# Designing a minibinder for a HicB-like antitoxin

The target is a HicB-like antitoxin domain-containing protein from Chloroflexota.

Target sequence: MNPKHYSMLIQWDPRDNIYVVTIPELAGCRTHGDTYEEAIKNALEVIELWIEDAQKAGEPIPQPTFAA

Starting binder sequence: SGLSKEEIVKELKRVIRILGASIGVSHRETEKIEDEFGEEILELPEITEEAIEKLVEKIMEKLKELAETGDEEILERQKRFGLRLMKRVLNQ

A model of the two together, with the target as the first chain:
Amino acid sequence: MNPKHYSMLIQWDPRDNIYVVTIPELAGCRTHGDTYEEAIKNALEVIELWIEDAQKAGEPIPQPTFAA
Amino acid sequence: SGLSKEEIVKELKRVIRILGASIGVSHRETEKIEDEFGEEILELPEITEEAIEKLVEKIMEKLKELAETGDEEILERQKRFGLRLMKRVLNQ
């Protein structure tokens, strides 16, 4: 599965002046970064880790979604 | 394994960051926990899988106190995820 196919919701959190990324297709898949670019990079890494963890646990891996 | 203590501390902090974000703990509170447990790793005489499991348990207890969710299923899922991430780090 290509991590870049998953959705990213990137939100500015003014409480900590940081960007938070949520991957809505993947339960509990979140990260953050000090810049937009760093947040996206970290999100790609955490998506890979999430998928690998689900595979090793024998858990289903949600497909990327497109709402057209 | 091949990782130095410093590298293991970096990986633990990254895992704490991921876990805190996933359950709604603020970045500032998560950073405090990263620093606390990073220091605890440096003080261990030997880094074993059992020691890391105990650390992840302690980390999740602290994050749970600060979490936006009280859903025990979500918290247990994220603890299991953190344990598997750290075990993978140790088995590099």
């Amino acid at each position: 599965m290509n991590p870049k196919h998953y959705s990213m919701l990137i939100q500015w959190d003014p409480r900590d002046n940081i960007y938070v990324v949520t991957i809505p297709e993947l339960a509990g898949c979140r990260t953050h970064g000090d810049t937009y670019e760093e947040a996206i990079k970290n999100a790609l890494e955490v998506i890979e880790l999430w998928i690998e963890d689900a595979q090793k646990a024998g858990e289903p891996i949600p497909q990327p979604t497109f709402a057209a | 394994s091949g990782l130095s203590k410093e590298e293991i501390v970096k990986e633990l902090k990254r895992v704490i960051r991921i876990l805190g974000a996933s359950i709604g703990v603020s970045h500032r509170e998560t950073e405090k926990i990263e620093d606390e447990f990073g220091e605890e790793i440096l003080e261990l005489p030997e880094i074993t899988e059992e020691a890391i499991e105990k650390l992840v348990e302690k980390i999740m207890e602290k994050l749970k106190e600060l979490a936006e969710t009280g859903d025990e299923e979500i918290l247990e899922r994220q603890k299991r995820f953190g344990l598997r991430l750290m075990k993978r780090v140790l088995n590099q």

All structures and binding outcomes described here are computed predictions, not measurements.

## 1. I18->F, R80->H, R84->V and L85->K

The starting design is our template, the best design so far, and it has no reliable placement on the target. Does a variant with I18->F in helix 1 and R80->H, R84->V and L85->K in helix 4 retain less predicted affinity?

No, it retains about the same, so the template stays. The variant also lacks a reliable placement, leaving no contacts to interpret.

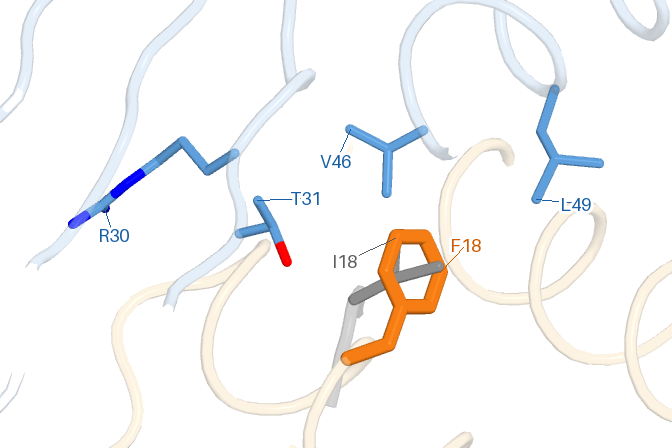
Binder I18->F with target R30, T31, V46 and L49, showing the old side chain in gray, the new one in orange and target residues in blue. Throughout, dashed lines are the polar contacts of just the one model drawn; a bond that most other predictions lack is treated as absent in the text.

## 2. I16->V, R17->F and A51->G

Would I16->V and R17->F in helix 1, with A51->G in helix 3, likely compromise the hold of this still unplaced binder?

Unlikely; the predicted hold stays about the same, and the replacements are dropped. The variant does settle into a position, with its F17 ring against target H32, while its V16 and G51 make no lasting contact.

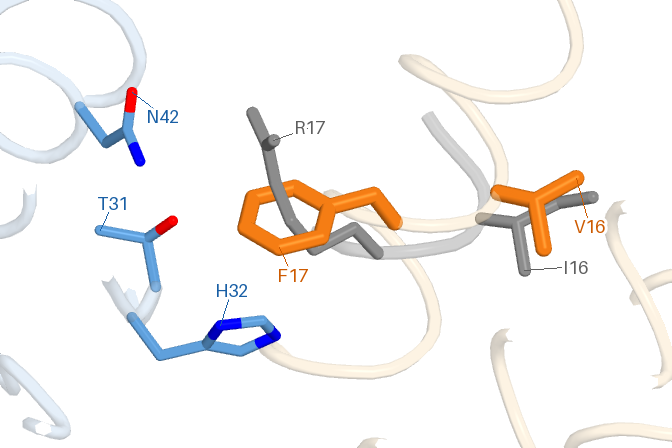
Binder R17->F and I16->V with target T31, H32 and N42.

## 3. R28->E, R77->K, R84->K and R88->D

None of these four binder arginines has a dependable partner. Would ordering R28->E in helix 2, with R77->K, R84->K and R88->D in helix 4, give you a better binder?

No, it is predicted to be worse. The variant has no clear docking position, so contacts cannot say why. Turning two positive charges negative may be unhelpful near the target's many acidic residues.

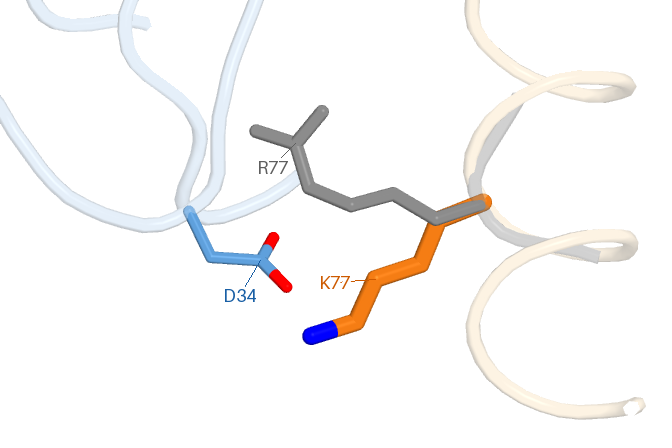
Binder R77->K with target D34, the old binder laid onto the new pose.

## 4. R17->F

Here R17->F is made alone in helix 1, where the arginine has no defined contacts. Does predicted binding rise?

No, it stays roughly flat, and the starting design remains the template. Unlike variant 2, this one cannot be placed with confidence, which suggests that the ring alone is too little to anchor the binder.

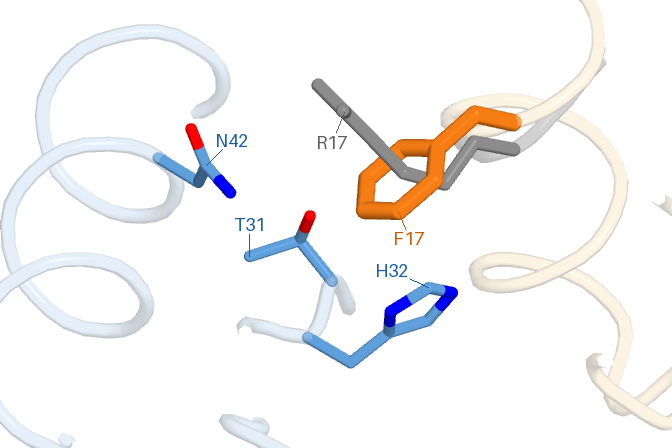
Binder R17->F with target T31, H32 and N42.

## 5. H27->Y, R84->N and R88->L

The same unplaced template now takes H27->Y in helix 2, plus R84->N and R88->L in helix 4. Does this variant retain less affinity?

No, it is predicted to hold more, and it becomes the template. Binder Y27 forms a backbone hydrogen bond with target D16 and rests against target D16, I18 and H32. Binder N84 hydrogen bonds to target D53, while L88 only grazes target E52 and K56. Footholds on two helices may fix the binder's orientation, though no single replacement can be credited.

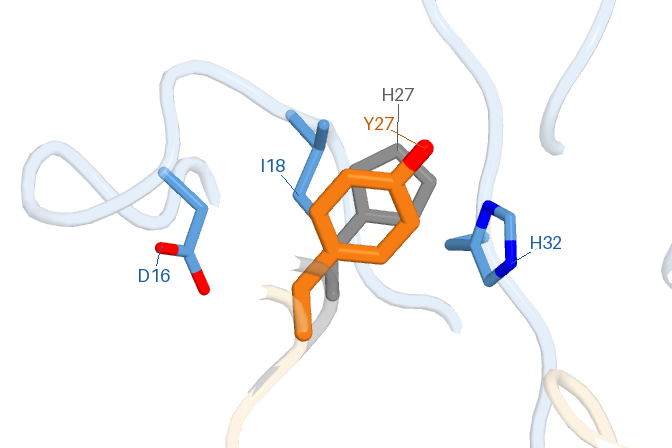
Binder H27->Y with target D16, I18 and H32.

## 6. S22->V

Binder S22, in helix 1, lies against target G28. Would S22->V likely compromise the hold?

Yes, the predicted hold weakens sharply, and the binder loses its defined position. Glycine has no side chain and lets a partner come very close, so a spot that fits serine may be too tight for branched valine.

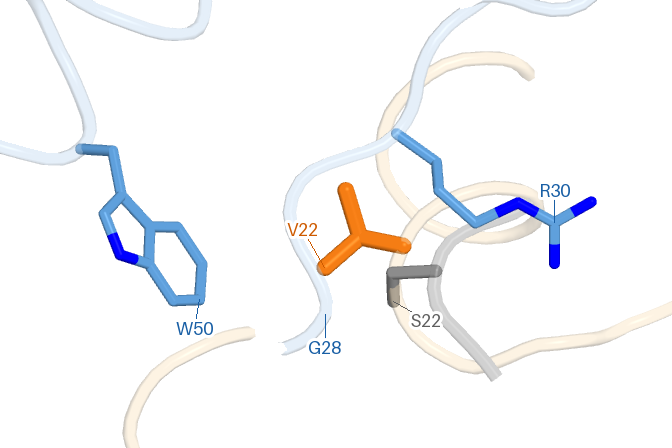
Binder S22->V with target G28, R30 and W50.

## 7. S26->W, R80->L and L85->F

Binder S26, in a loop, just brushes target D16. In helix 4, R80 forms salt bridges with target D53 and E59 and touches A57, while L85 leans on target L49. Would ordering S26->W, R80->L and L85->F give you a better binder?

No, the prediction is a far worse one, with no dependable docking. Leucine cannot keep the salt bridges, and the two larger rings may crowd their surroundings. Any of these could be responsible.

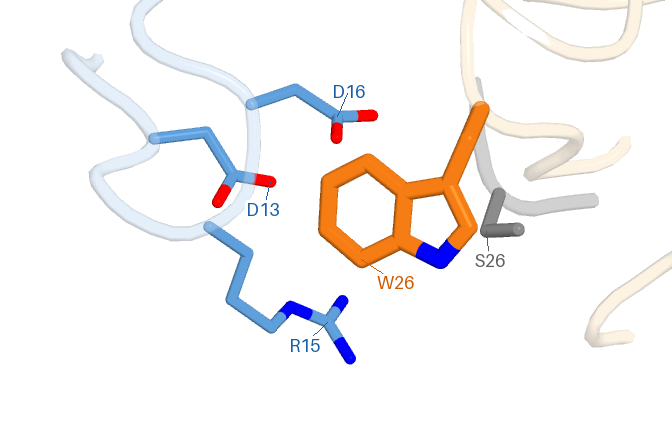
Binder S26->W with target D13, R15 and D16.

## 8. S26->E

This variant changes only the loop serine that skims target D16. Does computed binding rise after S26->E?

No, it falls steeply, and the placement becomes uncertain. Glutamate may be repelled by the target's aspartate. Since tryptophan here also belongs to a much poorer variant, the loop may simply need a small residue.

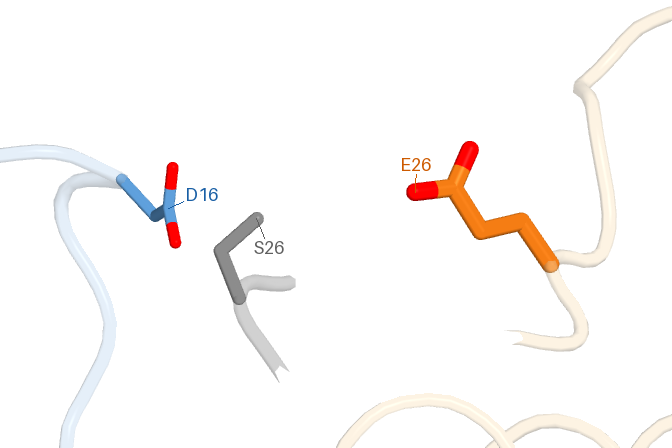
Binder S26->E with target D16, the variant laid onto the earlier design's pose.

## 9. F81->E

Binder F81, in helix 4, presses against target L49, W50 and D53. Does the F81->E variant retain less affinity than the template?

Yes, it is predicted to retain less, and no clear binding position emerges. The likely cost is putting a negative charge against a hydrophobic patch, right beside the acidic target D53.

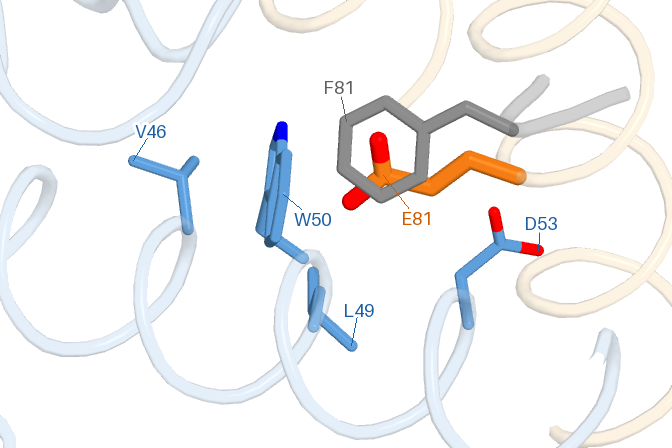
Binder F81->E with target V46, L49, W50 and D53.

## 10. R17->M, S22->W, R80->N and F81->I

In helix 1, binder R17 touches target H32 and S22 touches target G28. In helix 4, R80 pairs with target D53 and E59, and F81 covers target L49, W50 and D53. Would R17->M, S22->W, R80->N and F81->I together likely compromise the hold?

Yes, the modelled hold suffers badly, and the variant has no settled position. Bulk at position 22 and the loss of arginine at 80 echo variants 6 and 7, but this result cannot judge any replacement separately.

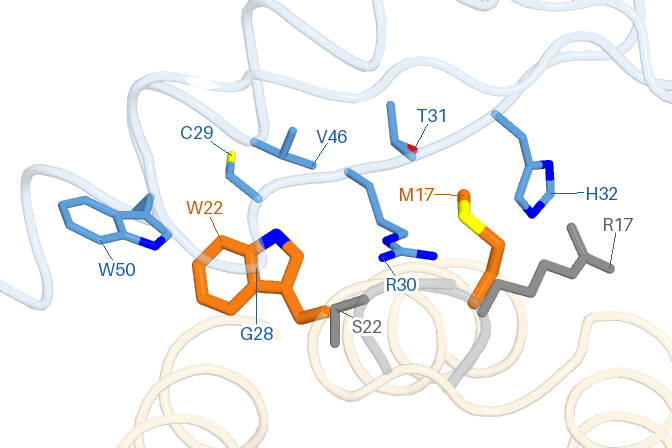
Binder S22->W and R17->M with target G28, C29, R30, T31, H32, V46 and W50.

## 11. R17->L, R28->K, Q78->T and R80->V

Binder R17 and R80 have the partners just described. R28, in helix 2, forms a salt bridge with target D16, and Q78, in helix 4, hydrogen bonds to the backbone of target G28. Would ordering R17->L, R28->K, Q78->T and R80->V give you a better binder?

No, it is expected to be much worse, and its docking is unresolved. Valine removes the charge at 80, and threonine may be too short to keep glutamine's hydrogen bond, though the causes cannot be separated.

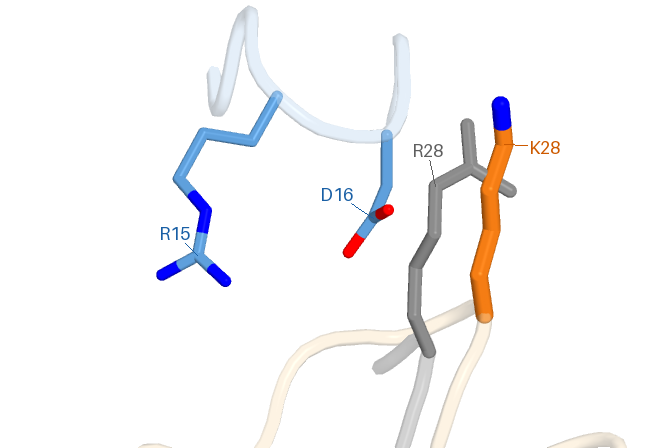
Binder R28->K with target R15 and D16.

## 12. F81->I

Now F81->I is made alone, replacing the helix 4 ring that contacts target L49, W50 and D53. Does predicted binding rise?

Yes, it rises, and this variant becomes the template. Binder I81 keeps target L49 and D53 but leaves W50. Elsewhere, binder A21 moves from target R30 to T31, and binder I74 gains target A27 and G28. Binder S22 loses its contact with target G28, and N84 its hydrogen bond to target D53.

A smaller side chain that, unlike glutamate, is still hydrophobic seems to let the binder reseat. Variant 10 contains this same replacement, showing how a group can mask a useful change.

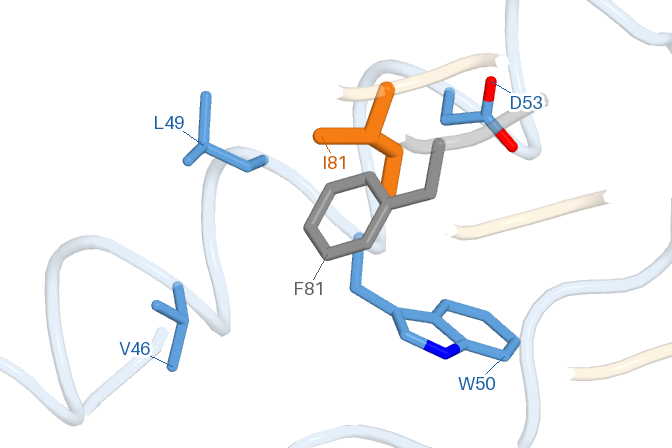
Binder F81->I with target V46, L49, W50 and D53.

## 13. Y27->K

Binder Y27, in helix 2, lies across target D16, I18 and H32, with a backbone hydrogen bond to D16. Does the Y27->K variant retain less affinity?

No, it is computed to hold more, and K27 joins the template. Lysine keeps the hydrogen bond and packing with target D16, gives up I18 and H32, and forms a salt bridge with target D34. Between these acidic loops, a long, positive side chain appears more useful than a ring.

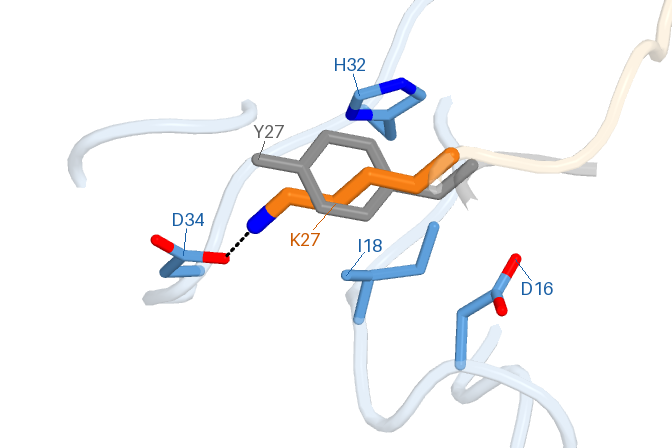
Binder Y27->K with target D16, I18, H32 and D34.

## 14. I74->L

Binder I74, in helix 4, sits against the target loop residues A27 and G28. Would I74->L likely compromise the hold?

Yes, the predicted loss is large, so I74 stays. Leucine touches only target G28. Binder E68 also loses its salt bridge with target R30, and R80 its packing against target D53. The two side chains are the same size but branch differently, so shape here probably affects how the wider interface fits.

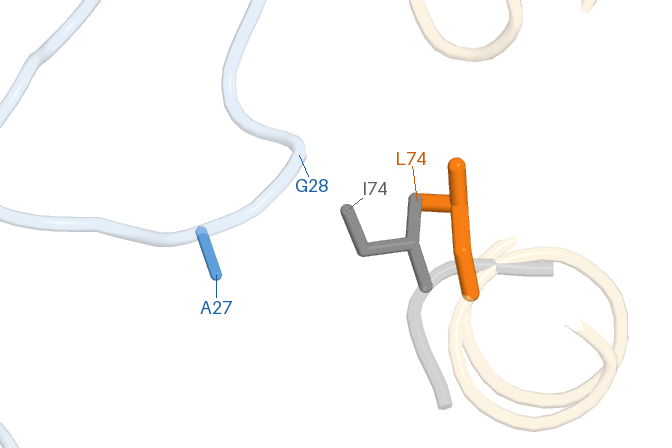
Binder I74->L with target A27 and G28.

## 15. K10->E, R17->F, A51->G and L88->K

In the current template, K10 and R17 in helix 1, A51 in helix 3 and L88 in helix 4 make no consistent target contact. Would ordering K10->E, R17->F, A51->G and L88->K give you a better binder?

Yes, it is predicted to be far better, and all four enter the template. Binder F17 nestles against target H32 and N42, and K88 forms a salt bridge with target E52, despite the nearby positive charge of target K56. Binder E10 and G51 have no steady partners, and I74 loses target A27.

The ring and the salt bridge are plausible contributors, but neither is isolated here. R17->F makes little difference in variants 2 and 4, so it may help only once the binder is seated.

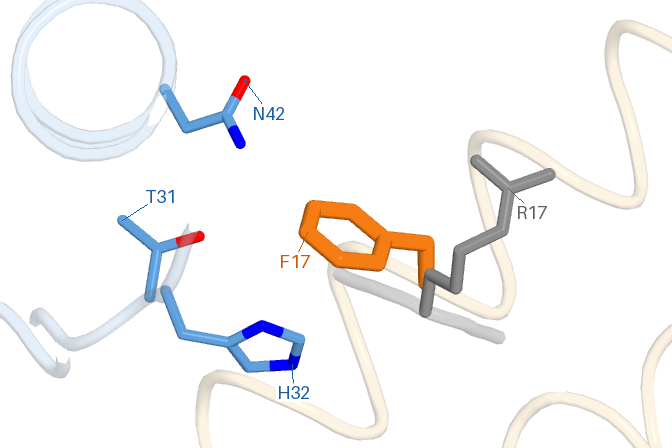
Binder R17->F with target T31, H32 and N42.

## 16. F17->Y, R80->H, I81->E and L85->V

Binder F17, in helix 1, contacts target H32 and N42. Along helix 4, R80 pairs with target D53 and E59, I81 meets target L49 and D53, and L85 meets target L49. Does predicted binding rise after F17->Y, R80->H, I81->E and L85->V?

No, it falls a long way, and the template stays. The variant cannot be reliably positioned. Glutamate at 81 repeats the unfavorable chemistry of variant 9, and histidine is probably a poor substitute in arginine's salt bridges. The separate effects remain unknown.

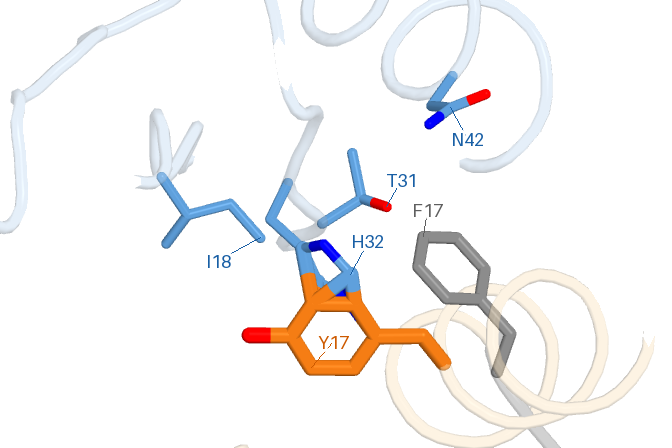
Binder F17->Y with target I18, T31, H32 and N42.

## What this target wants from a binder

The best design is variant 15, which has a confidently modelled interface and is predicted to bind far better than the start. It carries K10->E, R17->F, H27->K, A51->G, F81->I, R84->N and R88->K.

Final binder sequence: SGLSKEEIVEELKRVIFILGASIGVSKRETEKIEDEFGEEILELPEITEEGIEKLVEKIMEKLKELAETGDEEILERQKRIGLNLMKKVLNQ

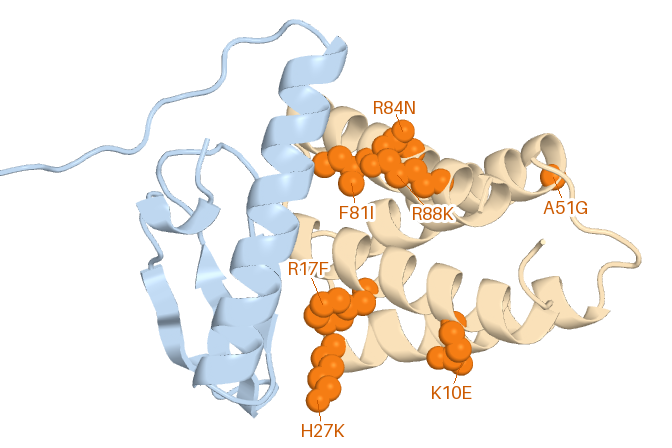
The whole final complex, with the target in pale blue, the binder in pale orange and side chains that differ from the start as orange spheres.

The predictions favor a closely fitted hydrophobic center. Binder I18, I81 and L85 gather on target L49, I74 rests on target G28, A21 on target T31, and the F17 ring on target H32 and N42. Isoleucine is preferred to phenylalanine at 81 and to leucine at 74.

Around that center, they favor complementary charges. Binder K27 pairs with target D34, R77 and R80 with target D53 and E59, K88 with target E52, and E68 with target R15 and R30. Binder N84 adds a hydrogen bond to target K56.

The predictions argue against glutamate at binder positions 26 and 81 and added bulk at 22. They also suggest keeping R80, although it is only ever replaced alongside other residues.